The binder covered a largely helical surface on a gamma-glutamylcyclotransferase family protein from Opitutaceae, where histidines and acidic side chains lay among aromatic ones, with loops at the edges. The binder was a nanobody, and the target chain may be just one domain of its protein.

Target: MTRLFVYGTLKRGCKNHHHIAGQTYLGEARTAGGYRLYDLGDYPGMVAAPDDRDGVTGELWEVDDRALTHLDDFEGVNEGLYLRAPINLVNTTASETASAHTYLYARATAGCAVIGTTWTE

Starting nanobody: QVQLQESGGGLVQPGGSLRLSCAASGSVSRIFLMGWYRQAPGKQRELVAAISSSGYETYADSVKGRFTISRDNAKNTVYLQMNSLKPEDTAVYYCTAELRFGTKDYWGQGTQVTVSS

All structures and outcomes here were predicted by computer, and none was tested experimentally. Residues are numbered sequentially along each chain, without an antibody numbering scheme. Each design was compared with the reference, the best design up to that point, which was initially the starting nanobody.

## Design 1: F101N

F101, in the binder's CDR3, lay against target G76, E79 and L81. Replacing it with asparagine was expected to reduce affinity sharply. The complex could no longer be placed reliably, so the new contacts were unknown. A small amide was probably a poor substitute for a broad ring on this patch.

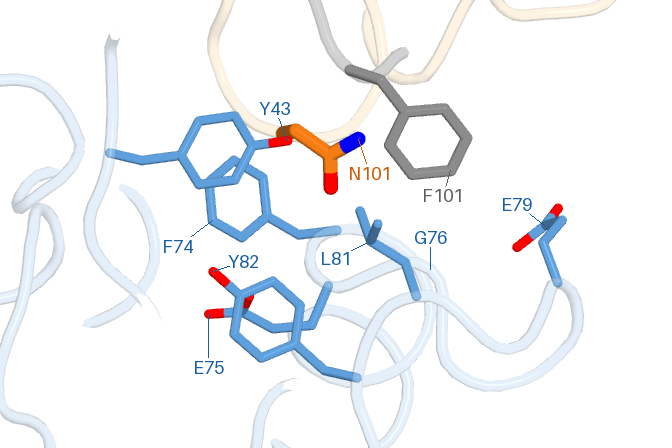
F101N near target G76, E79 and L81, with the old side chain in gray, the new one in orange and target residues in blue. These views use one predicted model apiece and draw its polar contacts as dashes; the text counts only contacts that most of the models share.

## Design 2: L33V

In CDR1, L33 rested on target H19. The edit to valine was expected to reduce affinity. V33 only grazed target H19 and H70, and binder E98 stopped packing against target H18. Valine was apparently too short to fill the space beside the histidines.

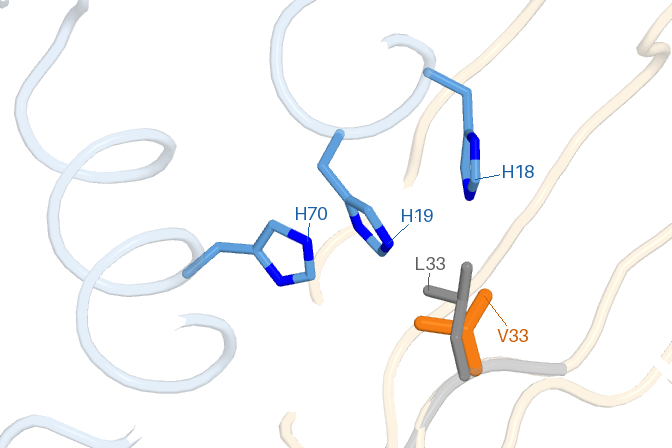
L33V with target H18, H19 and H70.

## Design 3: R100K

CDR3 residue R100 formed salt bridges with target D73 and E79 and a hydrogen bond to the D73 backbone. With lysine there, affinity was expected to stay about the same. K100 reproduced these interactions, suggesting that a positive charge on a long side chain was sufficient. The reference kept its arginine.

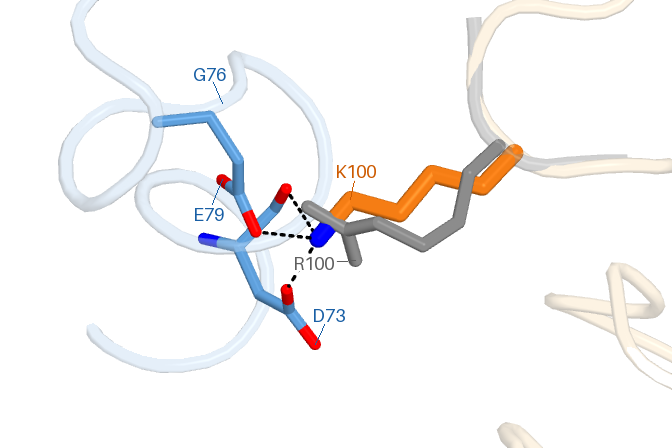
R100K with target D73, G76 and E79.

## Design 4: F32H

F32, in CDR1, nestled among target H19, H70, D73 and F74. Exchanging it for histidine was expected to reduce affinity greatly. Binder H32 still leaned on H70 and hydrogen-bonded to D73, but lost H19 and F74. The polar bond evidently could not repay the loss of nonpolar packing.

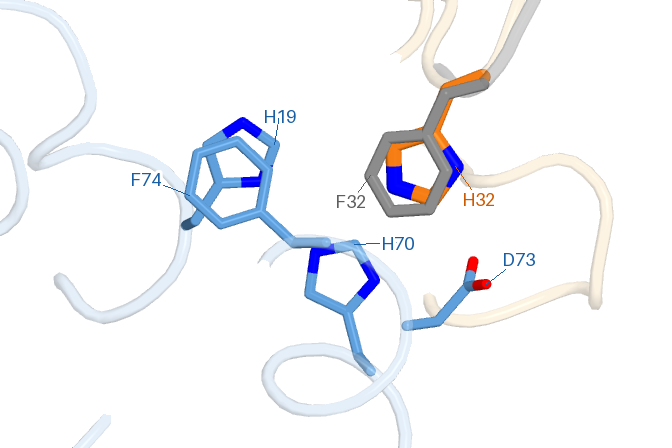
F32H with target H19, H70, D73 and F74.

## Design 5: F32Y

This edit added a hydroxyl to the same ring, between target H19, H70, D73 and F74. It too was expected to reduce affinity greatly, and no dependable binding position emerged. Taken with the histidine result, this suggested a close-fitting site with little tolerance for added polarity or length.

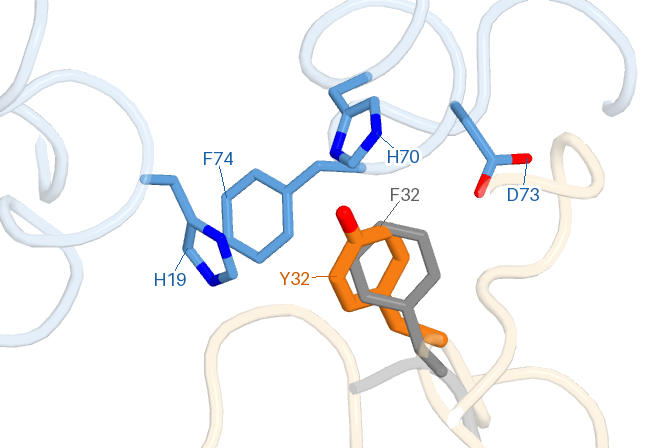
F32Y with target H19, H70, D73 and F74.

## Design 6: G102R

G102, in CDR3, had no consistent contact with the target. Arginine in its place was expected to enhance affinity, and this design became the reference. R102 lay against target Y43, F74 and Y82, formed a salt bridge with E75 and hydrogen-bonded to Y82.

Filling this aromatic recess seemed to outweigh losses nearby: binder R100 gave up its bond to the target D73 backbone, and binder T103 no longer packed against target D42.

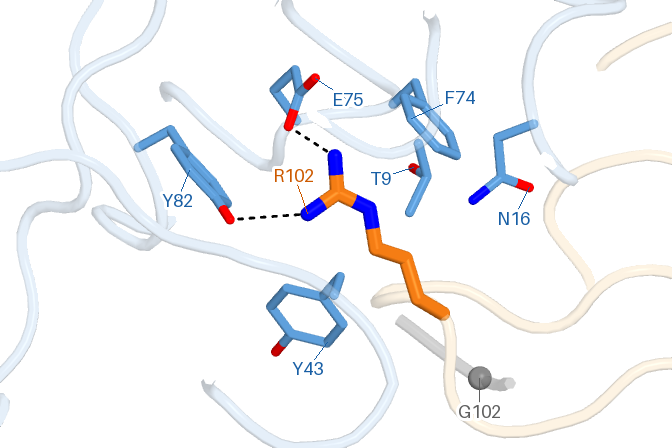
G102R with target Y43, F74, E75 and Y82.

## Design 7: V28T

V28, in CDR1, made no lasting contact with the target. Changing it to the similarly shaped but polar threonine was expected to leave affinity essentially unchanged. T28 found no partner either, and the edit was not retained.

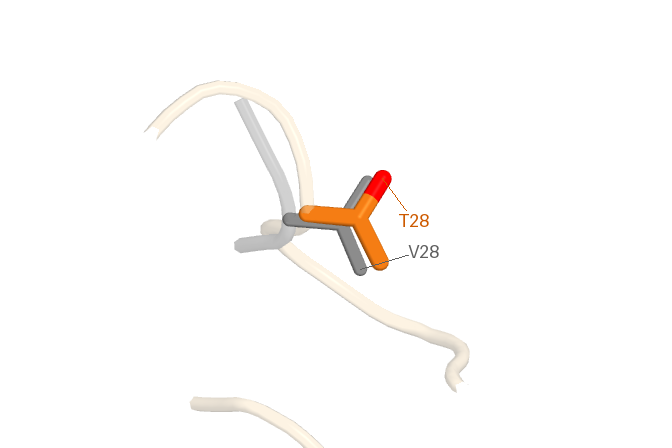
V28T, with no target residue near enough to draw.

## Design 8: F101V

In the reference, binder F101 packed against target G76 and E79. Valine at this position was expected to reduce affinity severely. V101 merely brushed target F74, and a new contact between framework L47 and target H18 did not compensate. Since valine and asparagine both fared badly, the site probably needed the ring's size and flat face as well as its hydrophobicity.

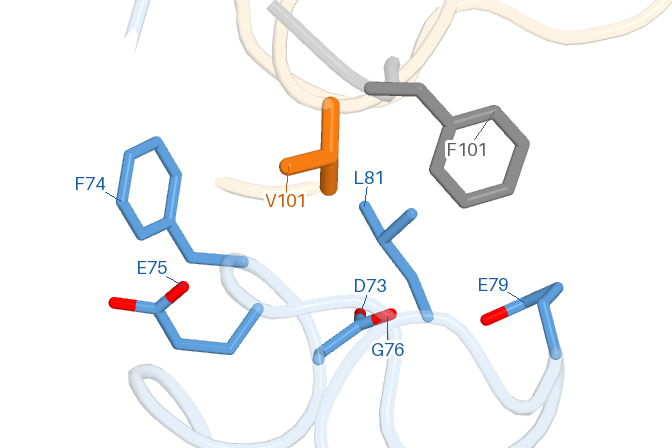
F101V with target F74, G76, E79 and L81.

## Design 9: R30L

R30, another CDR1 residue without a steady target partner, became leucine. No appreciable change in affinity was expected. L30 also stayed off the target, which likely explained why removing the charge mattered so little. The reference stood.

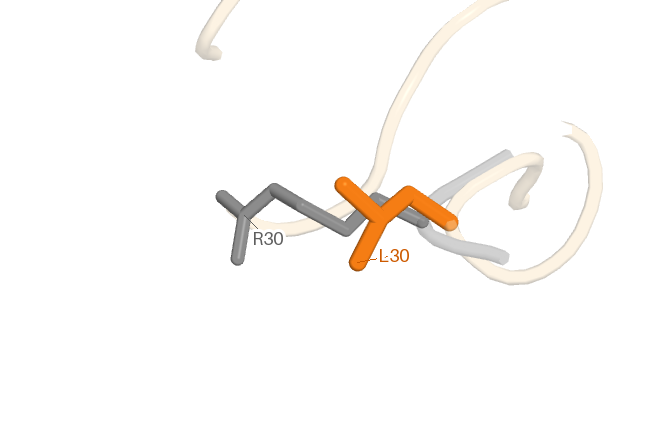
R30L, with no target residue within drawing range.

## Design 10: Y56D

Y56, in CDR2, lay along a target helix at R66, A67 and H70. The edit to aspartate was expected to reduce affinity substantially, and the nanobody's position became uncertain. A carboxylate might in principle pair with R66, but losing the ring's broad contact probably mattered more.

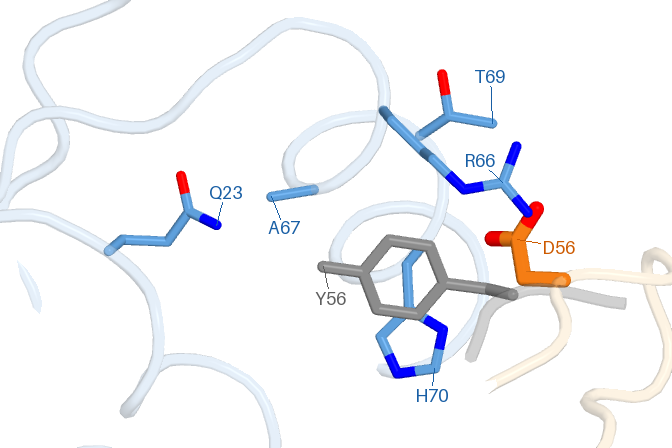
Y56D with target R66, A67 and H70.

## Design 11: R102Y

Binder R102, which touched target Y43, F74 and Y82 and paired with E75, was replaced by tyrosine. This was expected to enhance affinity, and the design took over as the reference. Y102 kept the aromatic neighbours, added packing against target E75 and L81, and hydrogen-bonded to E75. The salt bridge and the bond to Y82 were gone, so filling the recess with a polar-tipped ring appeared more valuable than carrying a charge.

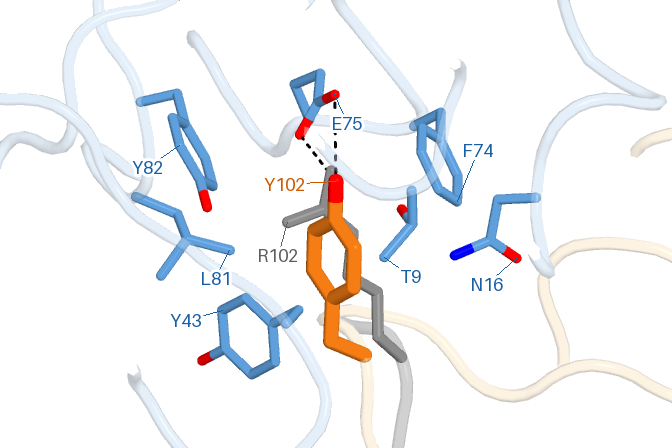
R102Y with target Y43, F74, E75, L81 and Y82.

## Design 12: T58I

T58, in CDR2, had no persistent contact with the target. An isoleucine there was expected to enhance affinity, so the edit joined Y102 in a new reference. I58 reached target H18, presumably because its longer, nonpolar branch could cover part of the histidine ring.

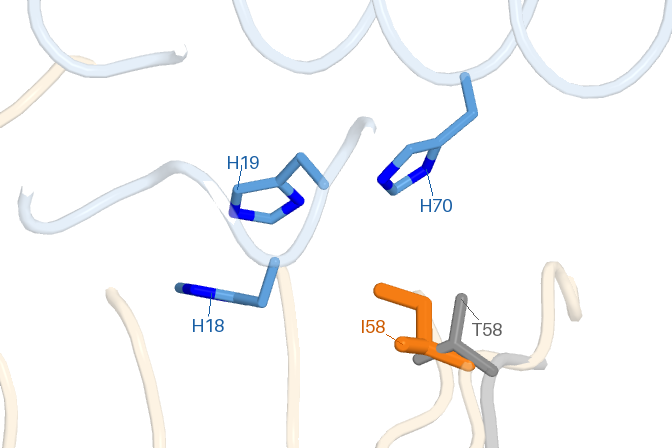
T58I with target H18, H19 and H70.

## Design 13: Y56V

Valine replaced binder Y56, the ring lying on target R66, A67 and H70. The edit was expected to reduce affinity steeply, and no reliable arrangement of the complex was found. Valine avoided aspartate's charge but was also small, pointing to lost coverage of the helix as the shared problem.

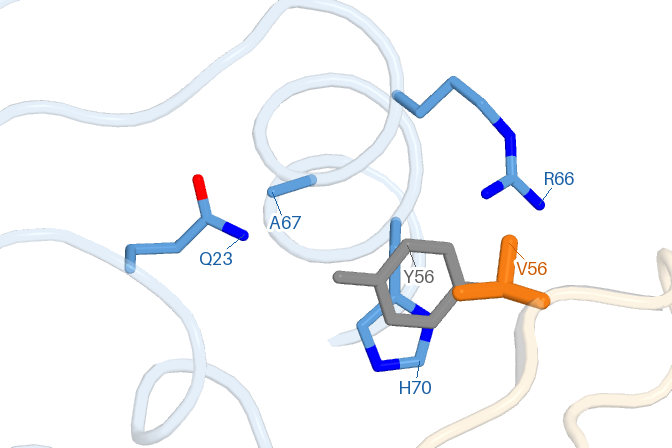
Y56V laid onto the earlier design's pose, with target R66, A67 and H70.

## Design 14: Y56Q

The same tyrosine, on target R66, A67 and H70, was next changed to glutamine. Again the edit was expected to reduce affinity heavily and left the binding position unresolved. Acidic, branched and amide side chains had now all fallen short, suggesting a need for a large, flat group, although no other aromatic was tried.

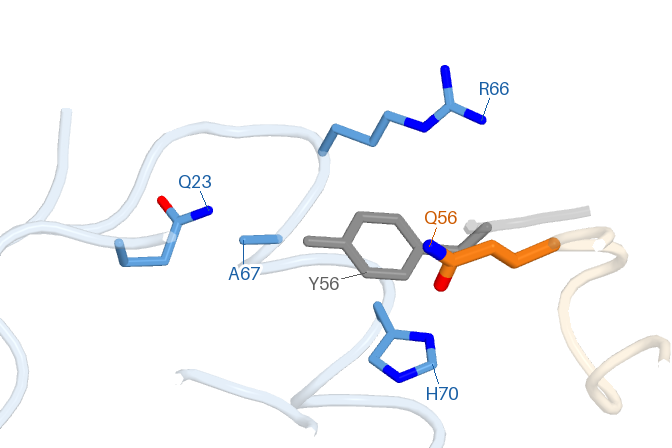
Y56Q with target Q23, R66, A67 and H70.

## Design 15: E98H

E98, at the base of CDR3, hydrogen-bonded to target H18 and H19. Substituting histidine was expected to reduce affinity drastically. Binder H98 held no stable contact, while binder F32 lost its packing on target H19 and binder Y102 its packing on target E75. The imidazole probably could not reproduce the carboxylate's bonding geometry, and the disturbance seemed to spread across the interface.

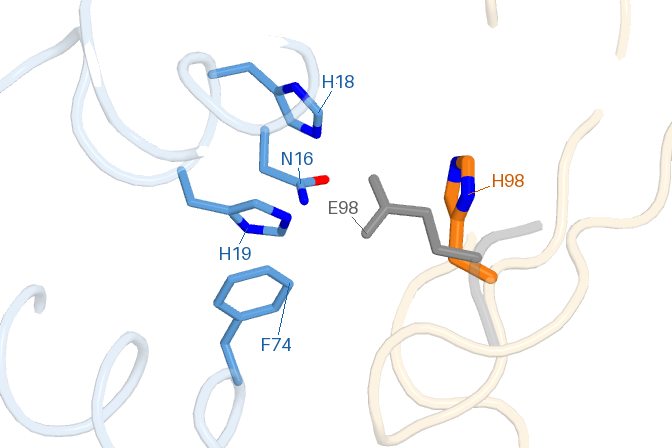
E98H with target N16, H18, H19 and F74.

## Design 16: I58V

Binder I58, resting on target H18, was shortened by one carbon to valine. This was expected to reduce affinity. V58 scarcely reached H18, and binder F101 lost its contact with target G76. Valine is about the size of the original threonine, so isoleucine's advantage likely depended on its extra reach.

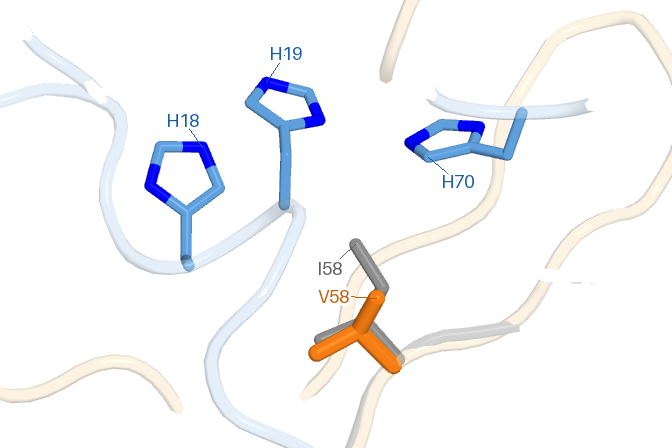
I58V with target H18, H19 and H70.

## Design 17: E98D

Aspartate preserved the charge of binder E98, the partner of target H18 and H19, on a shorter side chain. The edit was expected to reduce affinity, though less than histidine. D98 made no steady contact, and packing was again lost between binder F32 and target H19 and between binder Y102 and target E75. The carboxylate apparently needed glutamate's length to reach the histidines.

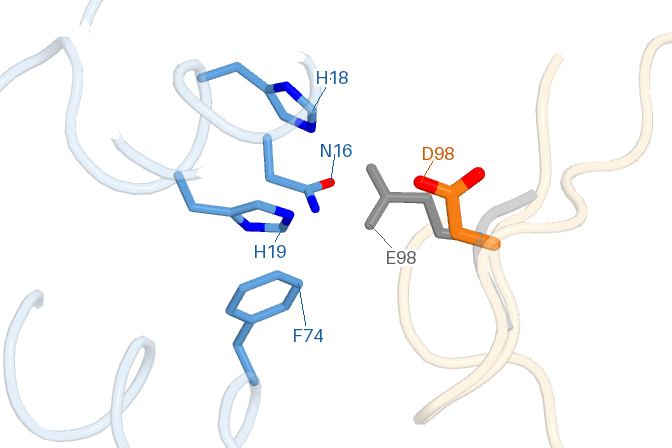
E98D with target N16, H18, H19 and F74.

## Design 18: E98S

Here a small serine replaced the binder glutamate that bridged target H18 and H19. It was likewise expected to reduce affinity. S98 did not engage the target consistently, and binder F101 slipped off target G76. Every replacement at position 98 had lost the histidine bonds. The contacts did not explain why histidine was the most costly, though its bulk may have contributed.

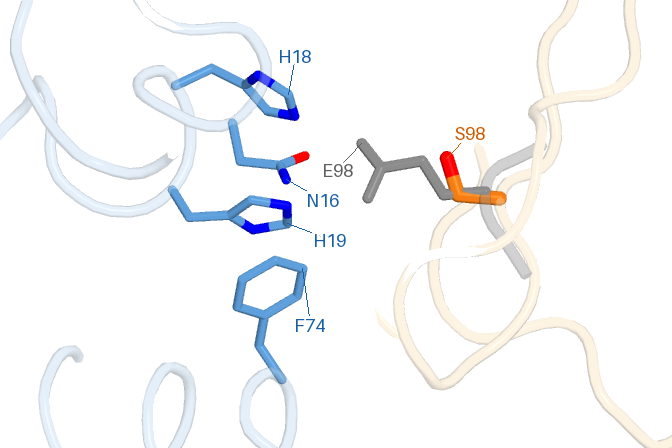
E98S with target N16, H18, H19 and F74.

## Design 19: E57Y

E57, in CDR2, lay between two contacting residues but had no regular target partner itself. With tyrosine there, affinity was expected to remain much the same. Y57 gained no lasting contact, probably because this position faced away from the target, and the edit was not kept.

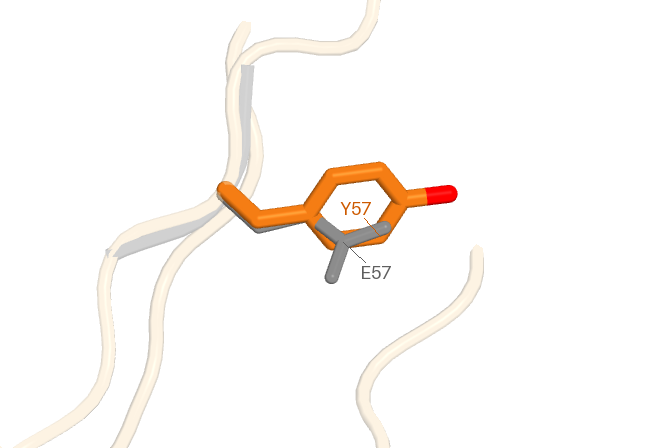
E57Y, with no target residue close enough to show.

## What the target favored

The best design overall was design 12, which differed from the start by T58I and G102Y, the latter reached by way of arginine. Its interface was predicted with confidence, and it was expected to have much higher affinity than the starting nanobody.

Final nanobody: QVQLQESGGGLVQPGGSLRLSCAASGSVSRIFLMGWYRQAPGKQRELVAAISSSGYEIYADSVKGRFTISRDNAKNTVYLQMNSLKPEDTAVYYCTAELRFYTKDYWGQGTQVTVSS

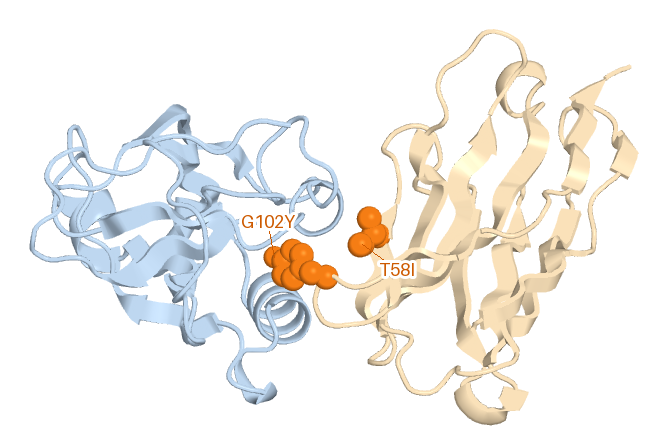
The whole final complex, with the target in pale blue, the binder in pale orange and the side chains that differ from the start as orange spheres.

The predictions favored an interface carried by aromatic side chains from all three CDRs. Binder F32 sat among target H19, H70, D73 and F74, Y56 covered the helix at R66, A67 and H70, and F101 lay over G76, E79 and L81. Position 102 rewarded a large side chain that filled the recess at target Y43, F74 and Y82 and offered a polar group to E75, with tyrosine preferred over arginine.

Around target H18 and H19, the predictions favored reach: glutamate at binder position 98 to bond to both histidines, leucine at 33 against H19, and isoleucine at 58 against H18, which framework L47 also touched. At position 100, either arginine or lysine suited the acidic patch around target D73.

The edits to avoid were those that shortened residues 33, 58 or 98, put histidine at 98, removed the rings at 56 or 101, or made the ring at 32 more polar. The edits tried at 28, 30 and 57, which stayed off the target, made little difference to predicted affinity.